Biochemist: The target is a response regulator from Haematobacter: MSSAISGKMLSGKNILIVEDEAILALDLTFAMEDMGASVIGPCHRLRRALEMLGKGQIDGAILDVDLAGEAVFPLADDLVLRHIPIVFHTGRHNSGELTRRYKGSAVCAKPTQPESVALTLAALIDNEVEIPPGFSGH

The starting nanobody, numbered sequentially like the target, is: QVQLVESGGGLVQPGRSLRLSCAASGYDSRILFFAWYRQAPGKQRELVASIFRSGRTNYADSVKGRFTISRDNGKNTVYLQMNSLKPEDTAVYYCNVPNPDYWGQGTQVTVSS

A model of the two together, with the target as the first chain:
């Protein structure tokens, strides 16, 4: 049973999910939808995610740092240029590096409950006013 | 080193008020989201109220209109003002900051005549 609180936090938001593990991608999708979001993807490969950037409004993104052996940074760079908040979902101990490179992003270490990942992204989206437009965290 | 410390719980009669506080320490960055949860004996822990750094709030239907969450960003402290308390509000109340997922020790609120 989802609470009335969880159903409001991402209402009307479009969330890009980039994750190569199908079950985890599905769990993240369900968590986002439970909070009222529409999910773009999930995308299992970098090229498909890049294609999705041109197809509609994206309000936030969850990026698997180790996407099927592909570096996620070209996608992350593009999302920052578009002023789209990012939660990095990583099995590596690189959270300090990611947040220094991508100021205003958050890192969720694997394993993190899908609901906690969703909540983290909701908090970033809500706090967007404190992230300057046009931020380039290269 | 990150700690969340709740205070303000106690035993009160129905209809009275309590104010809970939760102070966060050991953080070196902005806390974007605070939540209050509660857990009554034999029940699942449930979300009561939450607040974003912007001040935007969310409430469970069972407490809407009676409870008010607020925060002091300069002190990394979140508050829960609980008015018109009912026996069904009896629970241990927990402060939470997600990701990384930190919980306070809990503070007991007991509402009984």

Structural biologist: Every structure and every effect on binding here is a computed prediction, not a measurement.

Biochemist: Rank R53K with S54R, both in CDR2, against the starting design: which is predicted to bind more strongly?

Structural biologist: The variant appears stronger and becomes the incumbent. The start has no reliable placement. Now the binder's Arg54 hydrogen-bonds to the backbone of target Asp126 and Val129 and rests against Asn127 and Val129, while Lys53 only grazes Asn127. Arginine's reach plausibly helps, though the edits arrive together.

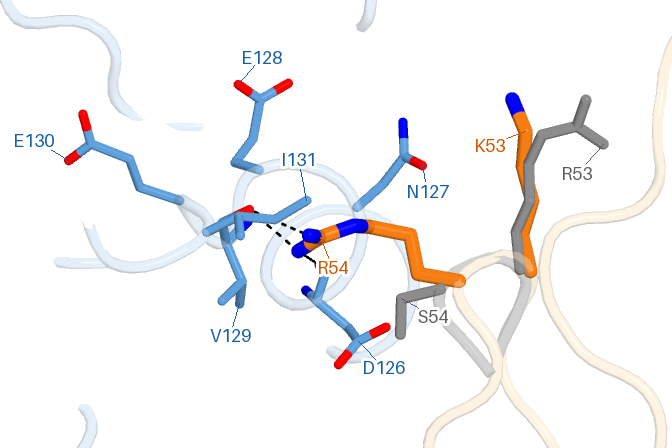
R53K and S54R near target Asp126, Asn127 and Val129, with old side chains gray, new ones orange and target residues blue. Each close-up shows one of several predicted models, with close polar atoms joined by dashes; a bond that most other predictions lack is treated as absent in the text.

Biochemist: Is predicted binding diminished with L32W and F52D?

Structural biologist: Yes, greatly, and no dependable pose remains. In the incumbent, CDR1's Leu32 lies against target Ala123, Leu124 and Asn127, and CDR2's Phe52 covers Ala122, Ala123 and Asp126. Tryptophan may crowd this helical surface, and aspartate would put like charge beside Asp126.

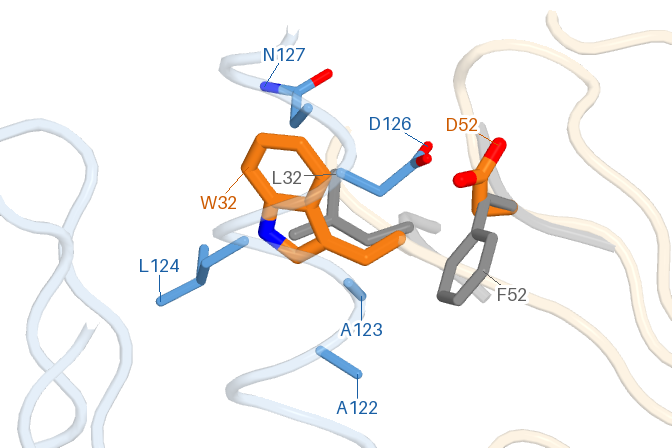
L32W and F52D laid onto the earlier pose, near target Ala122, Ala123, Leu124 and Asp126.

Biochemist: Are N99T and D101E, in CDR3, expected to harm or help the complex?

Structural biologist: Neither; they are roughly neutral, so the incumbent stays. The binder's Asn99 hydrogen-bonds to the target's Val107 backbone and touches Cys108 and Thr120; threonine bonds to Thr120 instead. Either acid at 101 merely brushes target Ser116.

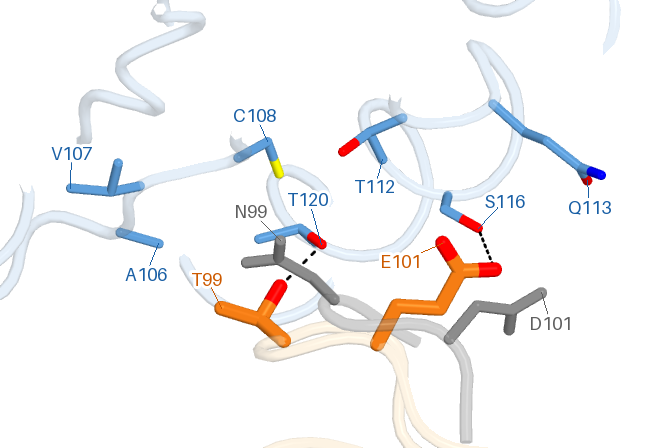
N99T and D101E near target Val107, Cys108, Ser116 and Thr120.

Biochemist: Would F52S with D101E give the target a stronger predicted partner?

Structural biologist: No, a far weaker one, without a credible pose. D101E appeared tolerated in the previous variant, so suspicion falls on serine, probably too small and polar to replace the ring over target Ala122 and Ala123.

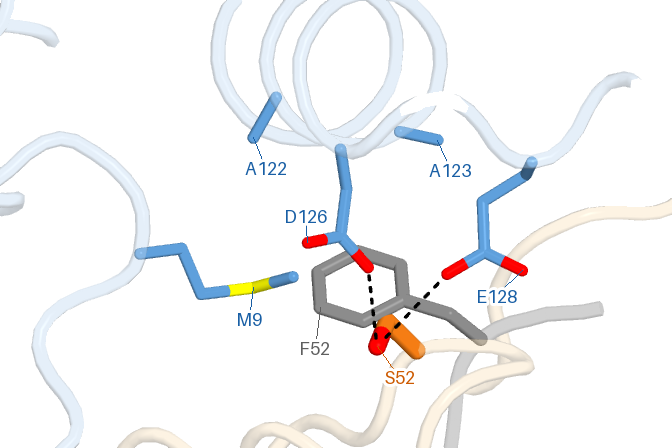
F52S near target Ala122, Ala123 and Asp126.

Biochemist: How does N99D with D101G rank against the incumbent?

Structural biologist: It is predicted to bind far more strongly and takes over. The new residues' contacts don't explain this: the bond to target Val107 goes, and neither touches the target steadily. Elsewhere, the binder's Phe33 trades target Met9 for Thr120 and Ala123, Phe52 gains Leu119, and Arg54 stops packing against Val129. Perhaps the altered CDR3 lets both rings settle onto the helix.

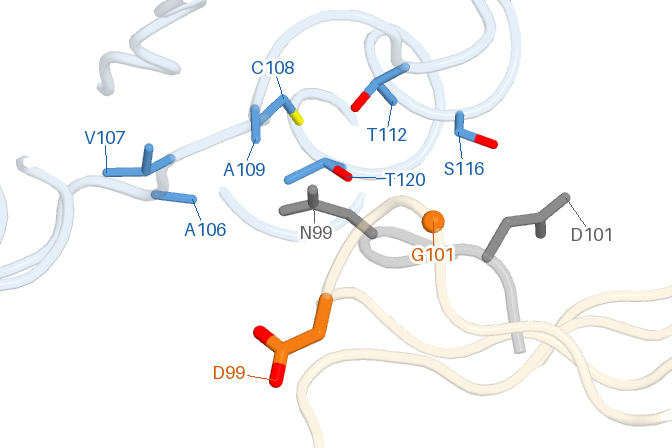
N99D and D101G near target Val107, Ser116 and Thr120.

Biochemist: Do F52W and N58M, in CDR2, diminish modelled binding?

Structural biologist: Yes, sharply; the model cannot place the binder with confidence. The incumbent's Phe52 fits among target Met9, Leu119, Ala122, Ala123 and Asp126, and its Asn58 touches Met9. Both replacements are hydrophobic, but tryptophan may be too large for that space.

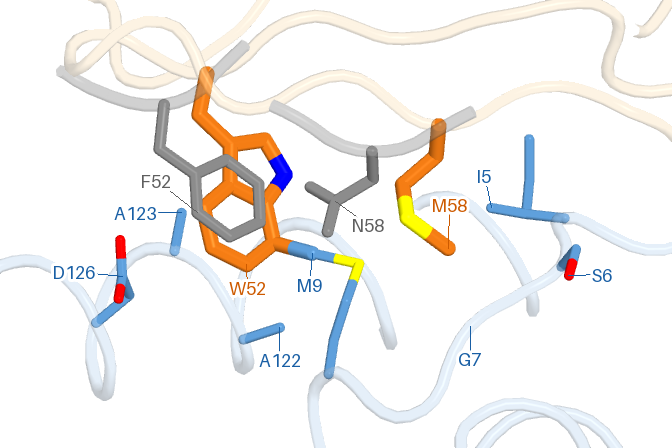
F52W and N58M near target Met9, Ala122, Ala123 and Asp126.

Biochemist: Is F33W with S50D harmful or helpful in the prediction?

Structural biologist: Very harmful, leaving no trustworthy pose. CDR1's Phe33 sits on target Leu119, Thr120 and Ala123, while CDR2's Ser50 skims Met9 and Leu119. A larger ring could clash, or a charge could be costly beside those greasy side chains.

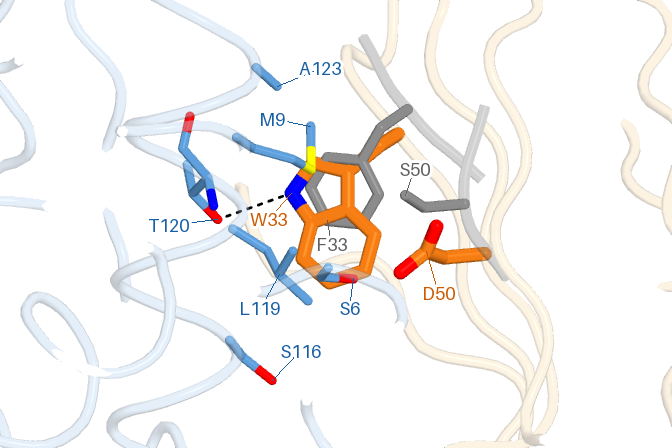
F33W and S50D near target Met9, Leu119, Thr120 and Ala123.

Biochemist: Could F52V with R54Q make a stronger partner?

Structural biologist: No, a much weaker one is predicted, with its placement uncertain. Valine is hydrophobic but may be too short to span target Met9 and the alanines as Phe52 does. Glutamine also removes the charge of the binder's Arg54, which rests on target Asn127 near several acidic residues.

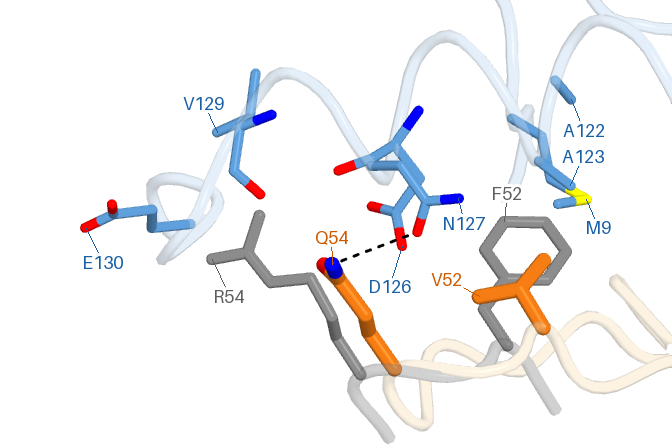
F52V and R54Q near target Met9, Ala123, Asp126 and Asn127.

Biochemist: Which ranks higher, L32F with Y59N or the incumbent?

Structural biologist: The incumbent, by a wide predicted margin; the variant finds no convincing pose. CDR2's Tyr59 hardly touches target Ile5, whereas Leu32 nestles against Ala123, Leu124 and Asn127. An aromatic at 32 may fit poorly, though Tyr59 could also support the nanobody's fold.

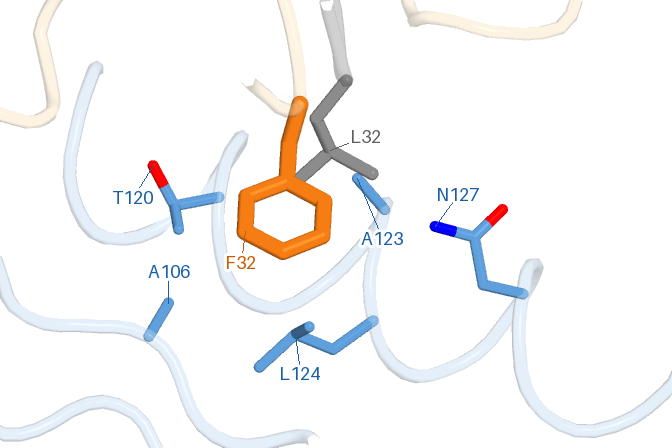
L32F near target Ala123, Leu124 and Asn127.

Biochemist: Is binding expected to fall with F52T and N58D?

Structural biologist: Yes, steeply, and the pose becomes unreliable. Threonine, short and branched like valine, probably leaves the patch around target Leu119 and Ala122 poorly covered. The acid replaces the binder's Asn58 beside target Met9, and its effect can't be separated here.

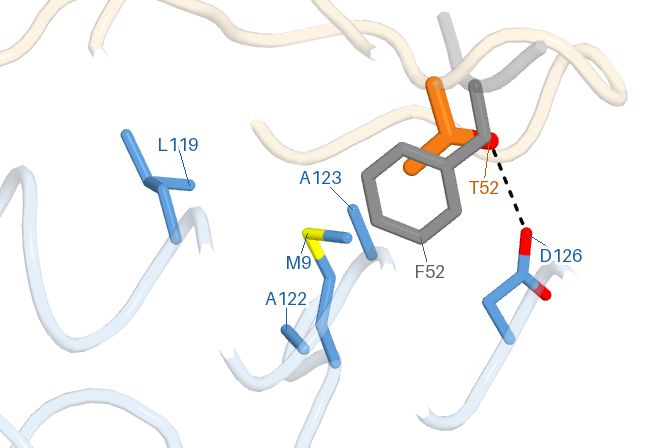
F52T near target Met9, Leu119, Ala122 and Ala123.

Biochemist: Do F33Q and K53H help or harm?

Structural biologist: They are predicted to do great harm, with no settled pose. The binder's Lys53 scarcely reaches target Asn127, so the likelier cause is swapping Phe33's nonpolar face for an amide over Leu119, Thr120 and Ala123.

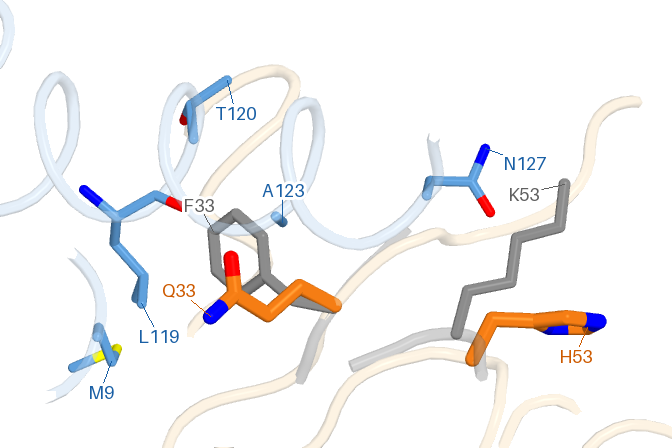
F33Q and K53H laid onto the earlier pose, near target Leu119, Thr120, Ala123 and Asn127.

Biochemist: Does F52L with N58D offer the target a stronger partner?

Structural biologist: Yes, a stronger predicted partner, and the new incumbent. Leu52 keeps target Met9, Ala122, Ala123 and Asp126, while the binder's Ser50 picks up the Leu119 contact it gives up. Asp58 touches target Lys8 as well as Met9, plausibly a favorable charge pairing. The binder's Phe33 shifts from Ala123 toward Ser116, and Arg54 replaces Arg56 against Asp126. N58D also accompanied F52T, so leucine seems much better suited than threonine, though neither edit alone can claim the gain.

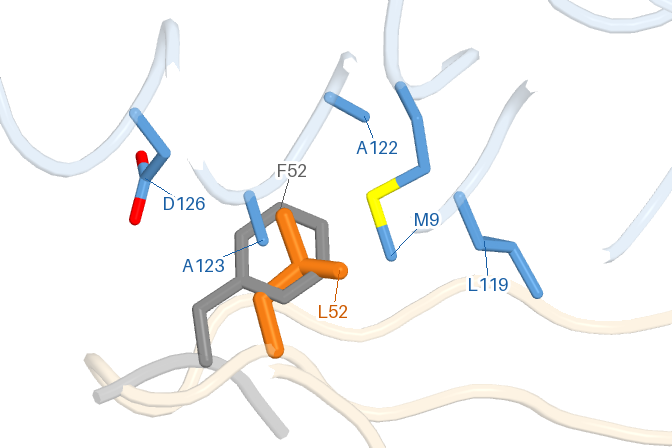
F52L near target Met9, Ala122, Ala123 and Asp126.

Biochemist: Rank F33L with D58N against that incumbent.

Structural biologist: The incumbent is predicted to bind far more strongly. The variant's pose shifts: Leu33 holds target Leu119 and Thr120 but exchanges Ser116 for Ala123, and Asn58 loses Lys8, only brushing Met9 and Leu119. The binder's Arg56 loses its hydrogen bonds to the Lys8 and Met9 backbone, and Leu52 leaves Ala122. Asp99's new contacts with target Ala106 and Val107 apparently don't compensate.

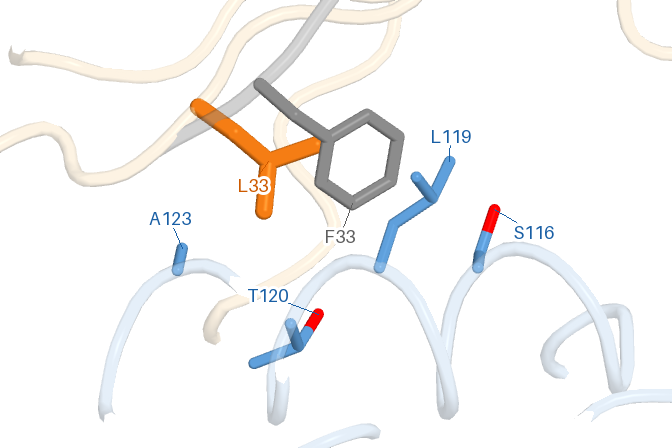
F33L near target Ser116, Leu119, Thr120 and Ala123.

Biochemist: Is computed binding diminished by F33L with P100L?

Structural biologist: Yes, greatly, even with Asp58 retained. Leu33 keeps target Leu119 and gains Ala123 but loses Ser116 and Thr120. Binder Asp99 reaches Thr120, but Leu52 leaves Ala122, Asn96 loses its bond to Ser116, and Trp103 leaves Gln113. Neither residue at CDR3 position 100 makes steady contact, though proline may hold the loop's shape.

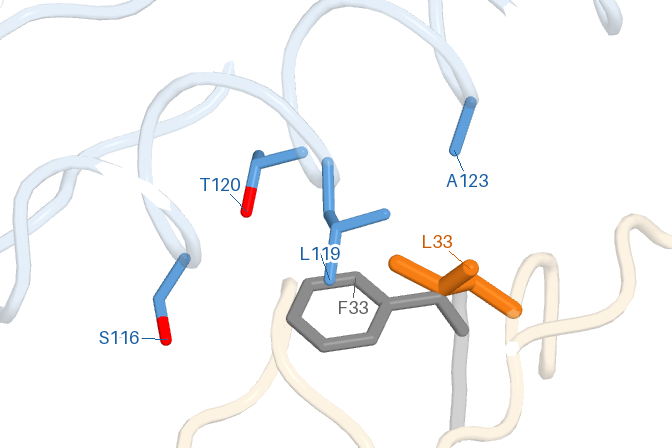
F33L near target Ser116, Leu119, Thr120 and Ala123.

Biochemist: Is L52F with P100L helpful or harmful?

Structural biologist: Very harmful in the prediction, with no reliable pose. Leu52's contacts around target Met9 and Ala122 don't explain it, since phenylalanine served there earlier. Losing the binder's Pro100 is a reasonable suspect, although the ring might also fit less well alongside Asp58.

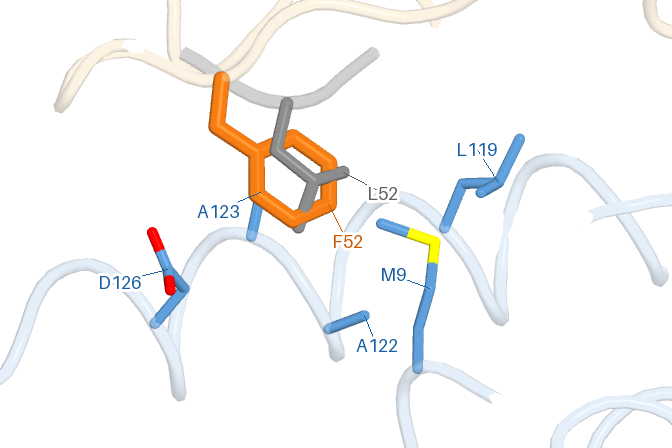
L52F near target Met9, Ala122, Ala123 and Asp126.

Biochemist: Which design comes out best overall?

Structural biologist: The one carrying F52L, R53K, S54R, N58D, N99D and D101G. It is predicted to bind far better than the start, with moderate confidence in its interface.

Its sequence is: QVQLVESGGGLVQPGRSLRLSCAASGYDSRILFFAWYRQAPGKQRELVASILKRGRTDYADSVKGRFTISRDNGKNTVYLQMNSLKPEDTAVYYCNVPDPGYWGQGTQVTVSS

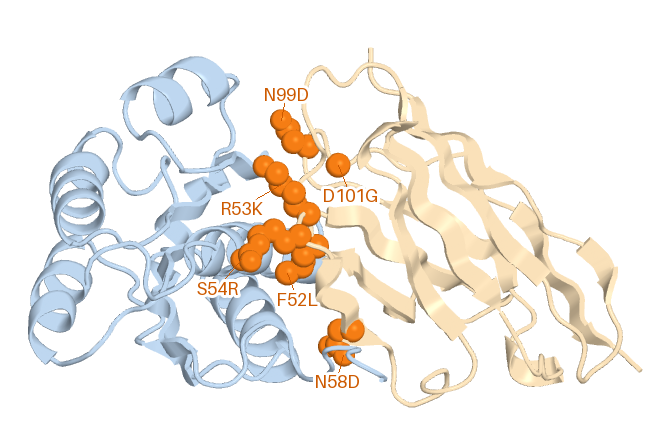
The whole final complex, with the target pale blue, the binder pale orange and side chains that differ from the start as orange spheres.

Biochemist: What does this target want from a binder?

Structural biologist: The predictions favor well-fitted hydrophobic side chains along its helix: Leu32 against target Ala123 and Leu124, Phe33 over Ser116, Leu119 and Thr120, and leucine, or earlier phenylalanine, at 52 between Met9 and Ala122. Small Ser50 sits beside target Leu119.

Around that core, they favor polar anchors. The binder's Arg54 bonds to the target's Asp126 backbone and forms a salt bridge with Glu130, Arg56 bonds to the Lys8 and Met9 backbone, and Asp58 lies against Lys8. Binder Asn96 bonds to Ser116, and framework Trp103 rests on Gln113. In CDR3, Asp99, Pro100 and Gly101 are favored, perhaps for loop shape.

The edits to avoid appear to be aromatics at 32, tryptophan, glutamine or leucine at 33, short, polar or oversized residues at 52, and leucine at 100. Each came paired with another edit, so those warnings remain inferences.